The binder, a nanobody, covered a largely helical surface of a DUF4145 domain-containing protein from Streptomyces, where methionine, proline, alanine and aromatic side chains lay among charged residues. All structures and effects described here were computed rather than measured, with each outcome drawn from a comparison of predicted interfaces.

Target sequence: MPLPWNAAADQRLPFPVPDSRAHHFVTQYADMHELVKDLVVPAGVPEAAATVLSTTRELLRQSYYCYEFSTVAVMHSLIAVEIVLRDRIPDAGKKPLHQLIKQGADAGVLTERQAEYLDYGRKIRNGMAHGKTTHAAMPPAMAVPMVTTSFAIVSELCAAPA

Starting nanobody: EVQLVESGGGLVQPGGSLRLSCAASGFSEDSLGMSWVRQAPGKGLEWVATILRKLGLEDYVDSVKGRFTISRDNAKKSLYLQMNSLRAEDTAVYYCARLELFIGLFAYRGQGTLVTVSS

Co-folded model of the target and the binder:
């Protein structure tokens, strides 16, 4: 009978160690704090979006142990934007994200540059969902500014009068 | 107003090298960092490389790792992209972009410089 919880002897699922690629961007885990410390969940954010932003920040911080978490953080941050954007778009309903982005840009809710960012992030997410891996790797050096942009968009949308 | 001017593009054969430059006026030393992005004919923007202010991080899209090098000179307010071992698929208009907190990714970019890699 197989041993269900002997990960060390099995070596199939070892205890976490730093990702071998972590030395490309930080010297030690504590440096991850410096990368993420300014990602503060804005005031007035709906609780669902706040939870997503907190999880996004944690995914970035934990990319020290799993490099791919930086890309997951980028994709996850778009969920927070989508939640808040739906609240700002008339007749948002069940519209897919690409329509919400276009409508938000056309209505002046999003700047052209913000819409460009969101559409770029959406394409990365879609590529990952279809099993494509070659174009969407967002290492921490790029994931940090992308996630920062998502936080900023959420903050701006939530600061606008209802 | 921030102005970014890219230069150094041109026609080069496969395996060749080019060095792109980006002169920044109104450059903010408090920005998140700088990036190079590119747009191949009929395609959307593709991120190429970033150099962050935090920790001096730099990294690249996988397709250019080991071939391209991003660097900056803060005294000259310039960003560079050294491109070696160029391939046909590197053909694109290359833009430099300033990363700003709370504004939007690639919010400030220039007019671009064309790189054509062709026999």
């Amino acid at each position: 009978m197989p041993l269900p919880w002997n990960a060390a002897a099995d070596q199939r699922l070892p205890f976490p160690v730093p990702d071998s690629r972590a030395h490309h961007f930080v010297t030690q885990y504590a440096d991850m704090h410096e990368l993420v410390k300014d990602l503060v969940v804005p005031a007035g954010v709906p609780e669902a979006a706040a939870t997503v932003l907190s999880t996004t920040r944690e995914l970035l911080r934990q990319s020290y142990y799993c490099y791919e978490f930086s890309t997951v953080a980028v994709m996850h941050s778009l969920i927070a934007v989508e939640i808040v954007l739906r609240d700002r778009i008339p007749d948002a309903g069940k519209k897919p994200l690409h329509q919400l982005i276009k409508q938000g840009a056309d209505a002046g809710v999003l700047t052209e540059r913000q819409a460009e960012y969101l559409d770029y992030g959406r394409k990365i997410r879609n590529g990952m969902a279809h099993g494509k891996t070659t174009h969407a790797a967002m290492p921490p050096a790029m994931a940090v500014p992308m996630v920062t942009t998502s936080f900023a968009i959420v903050s701006e949308l939530c600061a606008a009068p209802a | 107003e921030v102005q970014l001017v890219e230069s150094g593009g041109g026609l080069v054969q496969p395996g060749g090298s080019l060095r792109l430059s980006c002169a920044a006026s109104g450059f903010s030393e408090d920005s998140l960092g700088m990036s190079w992005v590119r747009q191949a004919p009929g395609k959307g923007l593709e991120w190429v490389a970033t150099i962050l202010r935090k920790l001096g991080l730099e990294d690249y899209v996988d397709s250019v790792k080991g071939r391209f090098t991003i660097s900056r000179d803060n005294a000259k307010k310039s960003l560079y992209l050294q491109m070696n071992s160029l391939r046909a698929e590197d053909t694109a208009v290359y833009y430099c972009a300033r990363l700003e907190l709370f504004i939007g990714l690639f919010a400030y970019r220039g007019q671009g410089t064309l790189v054509t890699v062709s026999s």

Numbering ran sequentially along each chain, without an antibody scheme. At the start, the binder's CDR2 lay against target Phe25, Leu35 and Ala141, while CDR3 reached across target Met142 and Pro145 to Arg113 and Ala152. Binder Leu32 in CDR1 and Trp47 in the framework also met the target. Each trial was made from, and compared with, the best design up to that point, called the working design.

Trial 1 changed leucine 105 to proline in CDR3, which shifted predicted binding favorably. The leucine had rested against target Tyr117, Met142, Pro145 and Met146, whereas the proline sat on Tyr120 and Met142. Elsewhere, binder Leu52 and Asp59 gained contact with target Phe25, binder Leu99 reached target Met142, and Asp59 left target Pro139. The proline ring may have held the loop in a shape that suited this surface. Pro105 was carried forward.

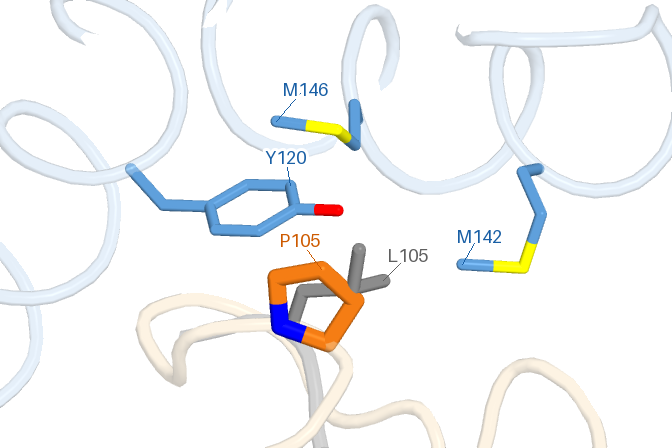
Leucine 105 to proline in superimposed models, with the old side chain gray, the new one orange, and target Tyr120, Met142 and Met146 blue. In every panel, a dashed line is a polar contact in that particular model; the text counts only contacts that most of the models share.

Trial 2 changed phenylalanine 106 to isoleucine, which on this prediction would make binding far weaker. This CDR3 ring had only grazed target Tyr120 and Met142, yet the variant could not be placed reliably. Such light contacts did not explain the loss, though the ring may have supported the loop itself.

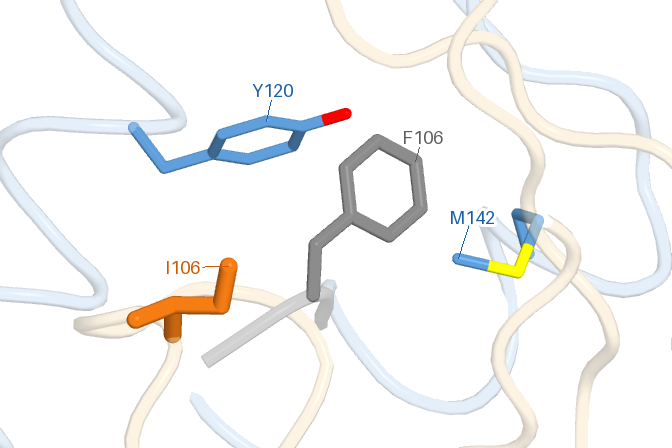
Phenylalanine 106 to isoleucine, superimposed beside target Tyr120 and Met142.

In trial 3, our model suggested that changing proline 105 to glycine greatly hindered recognition of the target. The proline had leaned on target Tyr120 and Met142, and no dependable complex emerged without it. Glycine presumably gave up both that nonpolar contact and the restraint on the backbone.

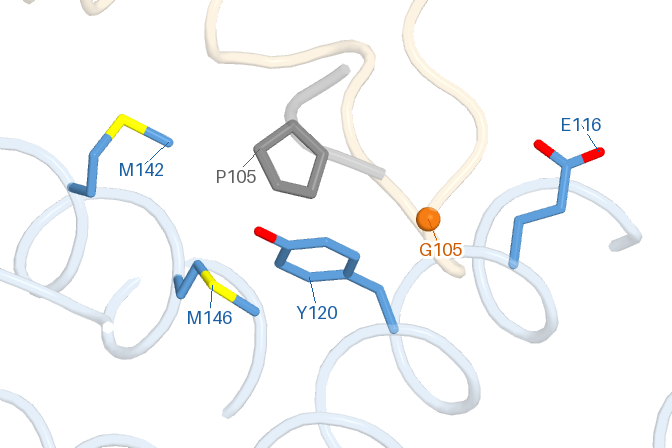
Proline 105 to glycine, superimposed near target Glu116, Tyr120, Met142 and Met146.

Trial 4, leucine 52 to tyrosine in CDR2, probably impaired binding severely, judging by the prediction. The leucine had nestled among target Phe25, Ala141, Val144 and Pro145, while the variant's position was uncertain. A longer, rigid side chain ending in a hydroxyl may have been too much for this nonpolar hollow.

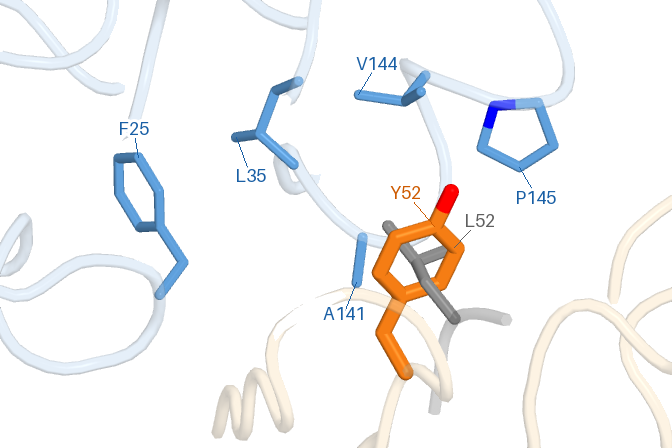
Leucine 52 to tyrosine among target Phe25, Leu35, Ala141, Val144 and Pro145.

As for trial 5, glutamate 100 to arginine in CDR3, predicted binding suffered badly. The glutamate had scarcely reached target Thr149, so direct contact did not account for the failure to find a convincing complex. Reversing the charge might have disturbed the loop or brought repulsion from target Arg113.

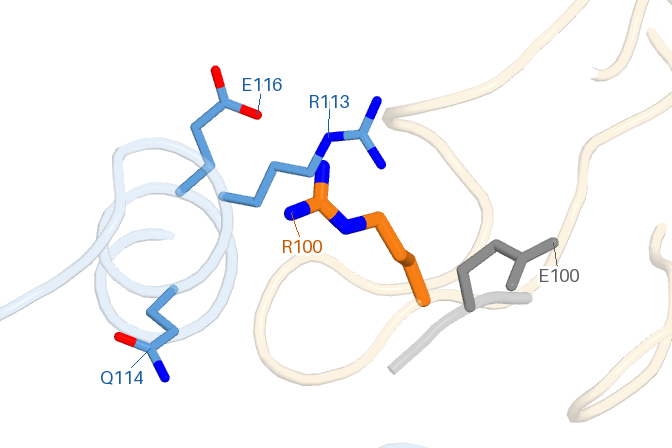
Glutamate 100 to arginine, superimposed with target Arg113, Gln114 and Glu116 in view.

Trial 6 changed threonine 50 to methionine, which, when placed in the working design, shifted computed binding very unfavorably. This CDR2 threonine had fitted against target Ala141 and Met142. The variant had no trustworthy placement, possibly because the longer side chain lacked room there.

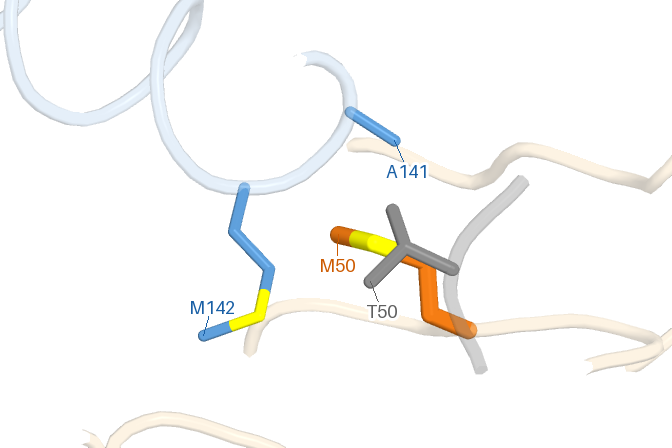
Threonine 50 to methionine beside target Ala141 and Met142.

Trial 7 changed glutamate 58 to threonine in CDR2, and on this prediction binding would be about the same. Both side chains only brushed target His24 and Phe25, suggesting that the negative charge contributed little. The working design kept Glu58.

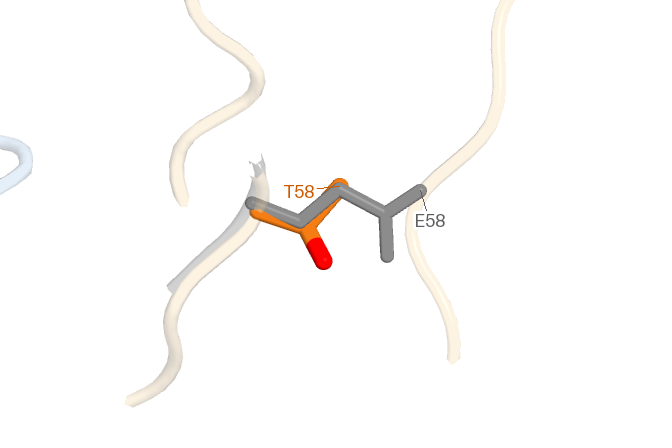
Glutamate 58 to threonine, with no target residue near enough to be drawn.

Trial 8 combined leucine 57 to tyrosine with glutamate 58 to threonine, and our model suggested that the pair hindered recognition. In CDR2, Leu57 had touched target Phe25 and Leu35. The tyrosine kept Phe25 but exchanged Leu35 for contact and a hydrogen bond with target Asp31. Binder Thr58 stayed peripheral, and binder Phe102 lost target Glu156. Since the threonine alone had been neutral, the tyrosine was the likelier cause, its hydrogen bond apparently too little to offset its bulk.

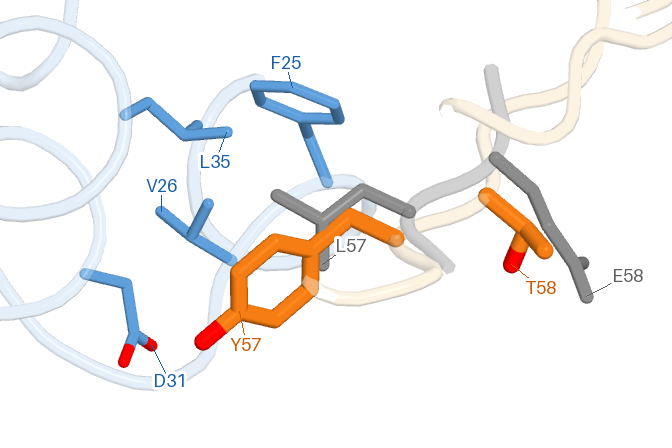
Leucine 57 to tyrosine and glutamate 58 to threonine, with target Phe25, Val26, Asp31 and Leu35.

Trial 9, leucine 101 to histidine in CDR3, was expected to impair binding greatly. The leucine had lain across target Thr148 and Thr149, and the variant could not be positioned with any certainty. Threonines offer methyl groups as well as hydroxyls, which may explain why leucine suited them better than a polar ring.

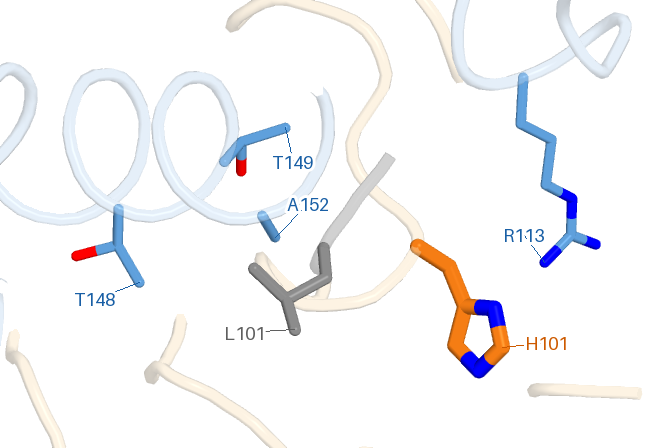
Leucine 101 to histidine, superimposed near target Arg113, Thr148, Thr149 and Ala152.

With phenylalanine 102 to glutamate in trial 10, modelled binding suffered heavily. This CDR3 residue had contacted target Arg113, Gln114, Ala152, Ile153 and Glu156, and its backbone had hydrogen-bonded to that of Gln114. No reliable arrangement was found for the variant. Glutamate probably sacrificed broad aromatic packing while bringing a like charge near target Glu156.

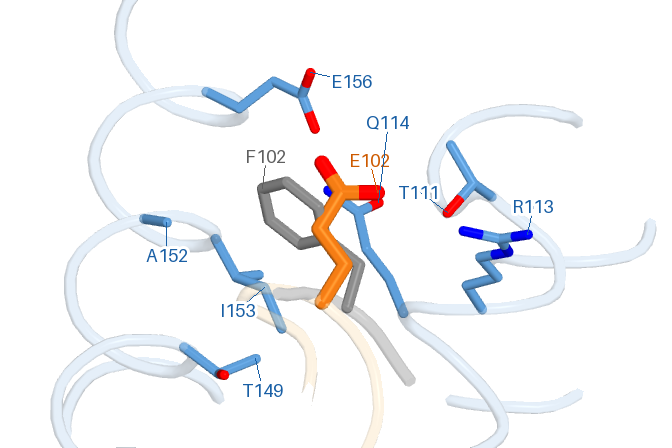
Phenylalanine 102 to glutamate amid target Arg113, Gln114, Ala152, Ile153 and Glu156.

Trial 11 placed glutamate 58 to leucine and aspartate 59 to serine in the working design, shifting predicted binding far in the unfavorable direction. In CDR2, Glu58 had hardly met the target, but Asp59 had touched target Phe25 and hydrogen-bonded to Tyr67. The variant's placement was doubtful. Loss of that bond was a plausible cause, although neither substitution was tested alone.

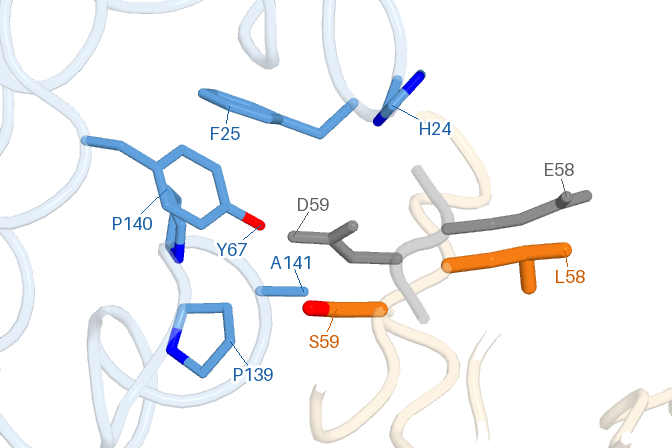
Glutamate 58 to leucine and aspartate 59 to serine, near target His24, Phe25, Tyr67 and Pro139.

Trial 12 paired lysine 54 to aspartate in CDR2 with phenylalanine 106 to tyrosine in CDR3, which on this prediction would make binding much weaker. The lysine had formed a salt bridge with target Asp38, hydrogen-bonded to the backbone of Glu34 and rested on Leu35. Binder Phe106 had made only glancing contacts. No credible complex resulted. Aspartate could have been repelled by the acidic patch, but the tyrosine's share could not be separated out.

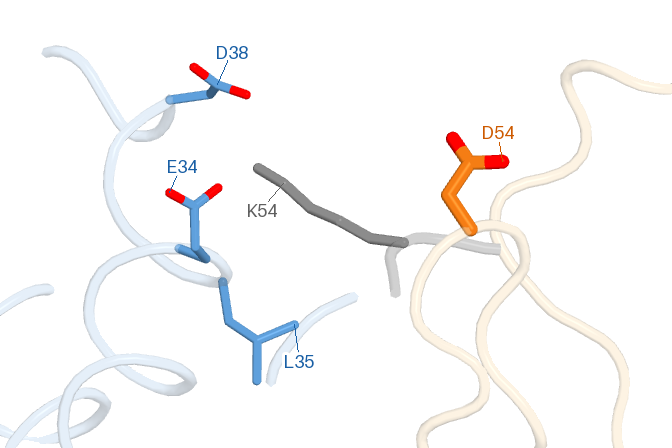
Lysine 54 to aspartate, superimposed beside target Glu34, Leu35 and Asp38.

Trial 13 joined leucine 57 to alanine with glutamate 58 to arginine, and our model suggested that together they enhanced recognition. The alanine kept target Phe25 and released Leu35, while the arginine, like the glutamate, merely skimmed target His24 and Phe25. Binder Leu99 lost target Met142, and binder Phe102 lost target Arg113 and Glu156, so the contacts did not explain the gain. Less crowding, or a charge better matched to the acidic surface near CDR2, might have helped. Both substitutions were carried forward.

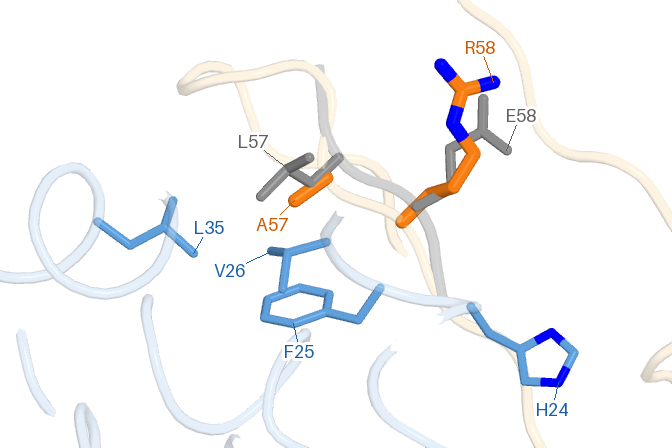
Leucine 57 to alanine and glutamate 58 to arginine, with target His24, Phe25, Val26 and Leu35.

Trial 14, alanine 57 to phenylalanine, was predicted to impair binding sharply. Where alanine had met only target Phe25, the ring also reached Val26, Asp31 and Leu35, and binder Phe102 picked up target Arg113 and Thr149. However, binder Leu55 lost its hold on target Asp31 and Leu35. The ring seemed to have won its contacts by displacing a neighbor, consistent with the poor showing of tyrosine here.

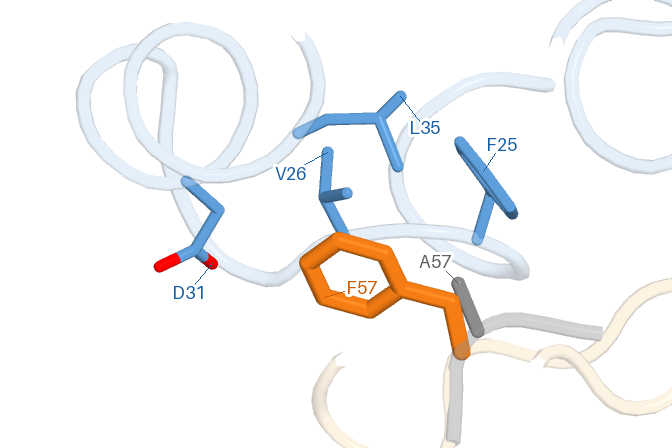
Alanine 57 to phenylalanine against target Phe25, Val26, Asp31 and Leu35.

In the case of trial 15, leucine 32 to isoleucine in CDR1, computed binding was essentially unaffected. Either isomer lay against target Pro145 and Thr148, so this spot appeared indifferent to where the side chain branched. Leu32 was retained.

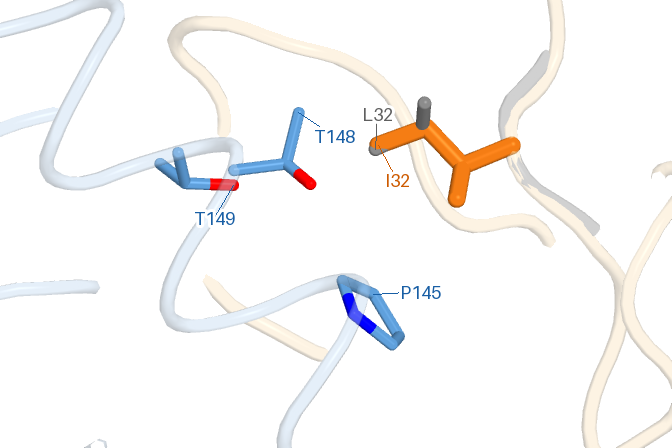
Leucine 32 to isoleucine beside target Pro145, Thr148 and Thr149.

Trial 16 brought threonine 50 to phenylalanine into the working design, with a large unfavorable shift in predicted binding. The threonine now touched only target Ala141, and the ring added Met142. Meanwhile, binder Phe106 moved from target Met142 to Tyr120. As with methionine at position 50, extra bulk may have upset the surrounding packing.

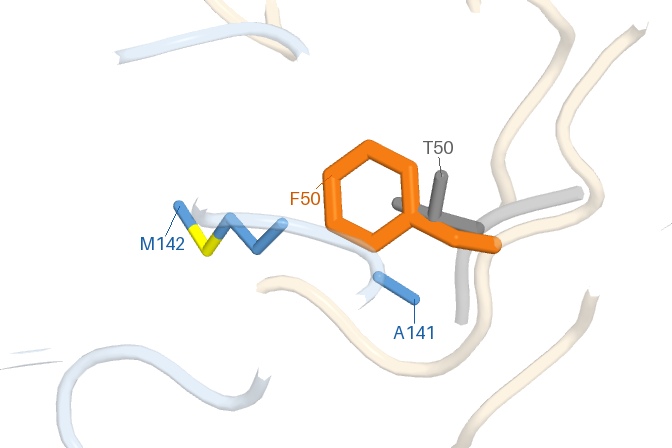
Threonine 50 to phenylalanine next to target Ala141 and Met142.

Trial 17 changed glycine 104 to valine in CDR3, which on this prediction would make binding far stronger. The glycine had been just within reach of target Tyr117, whereas valine settled against Glu116 and Tyr120. Binder Leu99 regained target Met142, and binder Phe102 added target Thr149 and Glu156. Valine likely filled unused space and steadied the loop beside binder Pro105. It joined the working design.

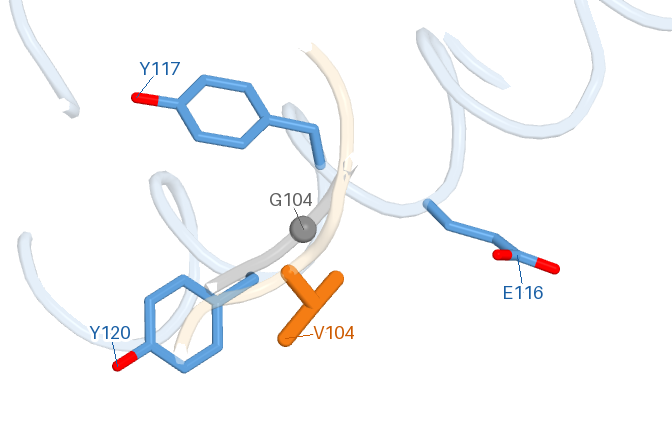
Glycine 104 to valine, superimposed near target Glu116, Tyr117 and Tyr120.

Trial 18 changed leucine 52 to threonine and leucine 101 to threonine, and our model suggested that this strongly hindered recognition. Binder Leu52 had sat among target Phe25, Ala141, Val144 and Pro145, and binder Leu101 against target Thr148, Thr149 and Ala152. The nanobody adopted a different pose, with its Thr52 hydrogen-bonded to the backbone of target His24 and its Thr101 backbone bonded to target Thr148. These bonds apparently could not replace the nonpolar packing, though neither substitution could be blamed individually.

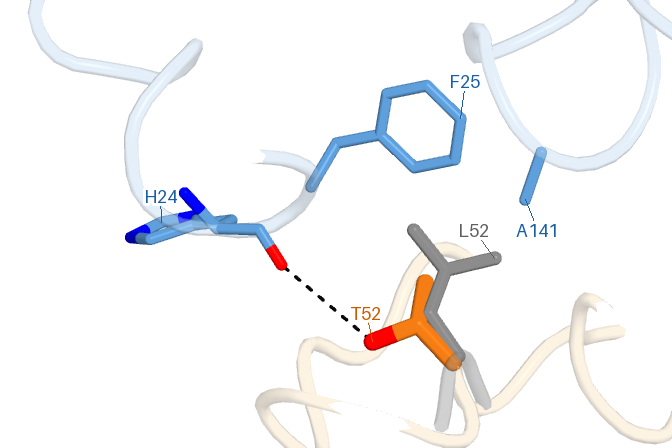
Leucine 52 to threonine, superimposed beside target His24, Phe25 and Ala141.

The best design overall came from trial 17 and was predicted to bind far better than the start. It carried leucine 57 to alanine, glutamate 58 to arginine, glycine 104 to valine and leucine 105 to proline.

Final nanobody: EVQLVESGGGLVQPGGSLRLSCAASGFSEDSLGMSWVRQAPGKGLEWVATILRKLGARDYVDSVKGRFTISRDNAKKSLYLQMNSLRAEDTAVYYCARLELFIVPFAYRGQGTLVTVSS

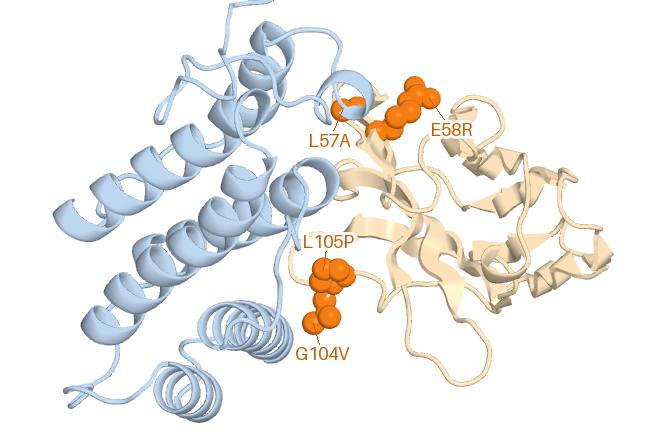
The whole final complex, with the target pale blue, the binder pale orange and side chains that differ from the start as orange spheres.

Taken together, the predictions favored a CDR3 with nonpolar contact residues and a restrained backbone. Binder Val104 and Pro105 covered target Tyr120, with the proline also reaching Met142 and Met146, and glycine was much poorer at either position. Binder Leu101 supplied an aliphatic side chain for target Thr148, Thr149 and Ala152, and binder Phe102 an aromatic ring between target Arg113 and Ile153. Binder Glu100 and Phe106 appeared worth keeping despite their sparse contacts.

In CDR2, the predictions favored a small residue at position 50, leucine at 52 for the hollow around target Ala141 and Pro145, and alanine at 57 paired with arginine at 58. The best design also kept binder Lys54 opposite target Asp38 and binder Asp59 bonded to target Tyr67, although these were varied only alongside other substitutions. The changes to avoid were added bulk at binder positions 50, 52 and 57, polar replacements for the nonpolar anchors, and new contacts that came at the expense of a neighbor's packing.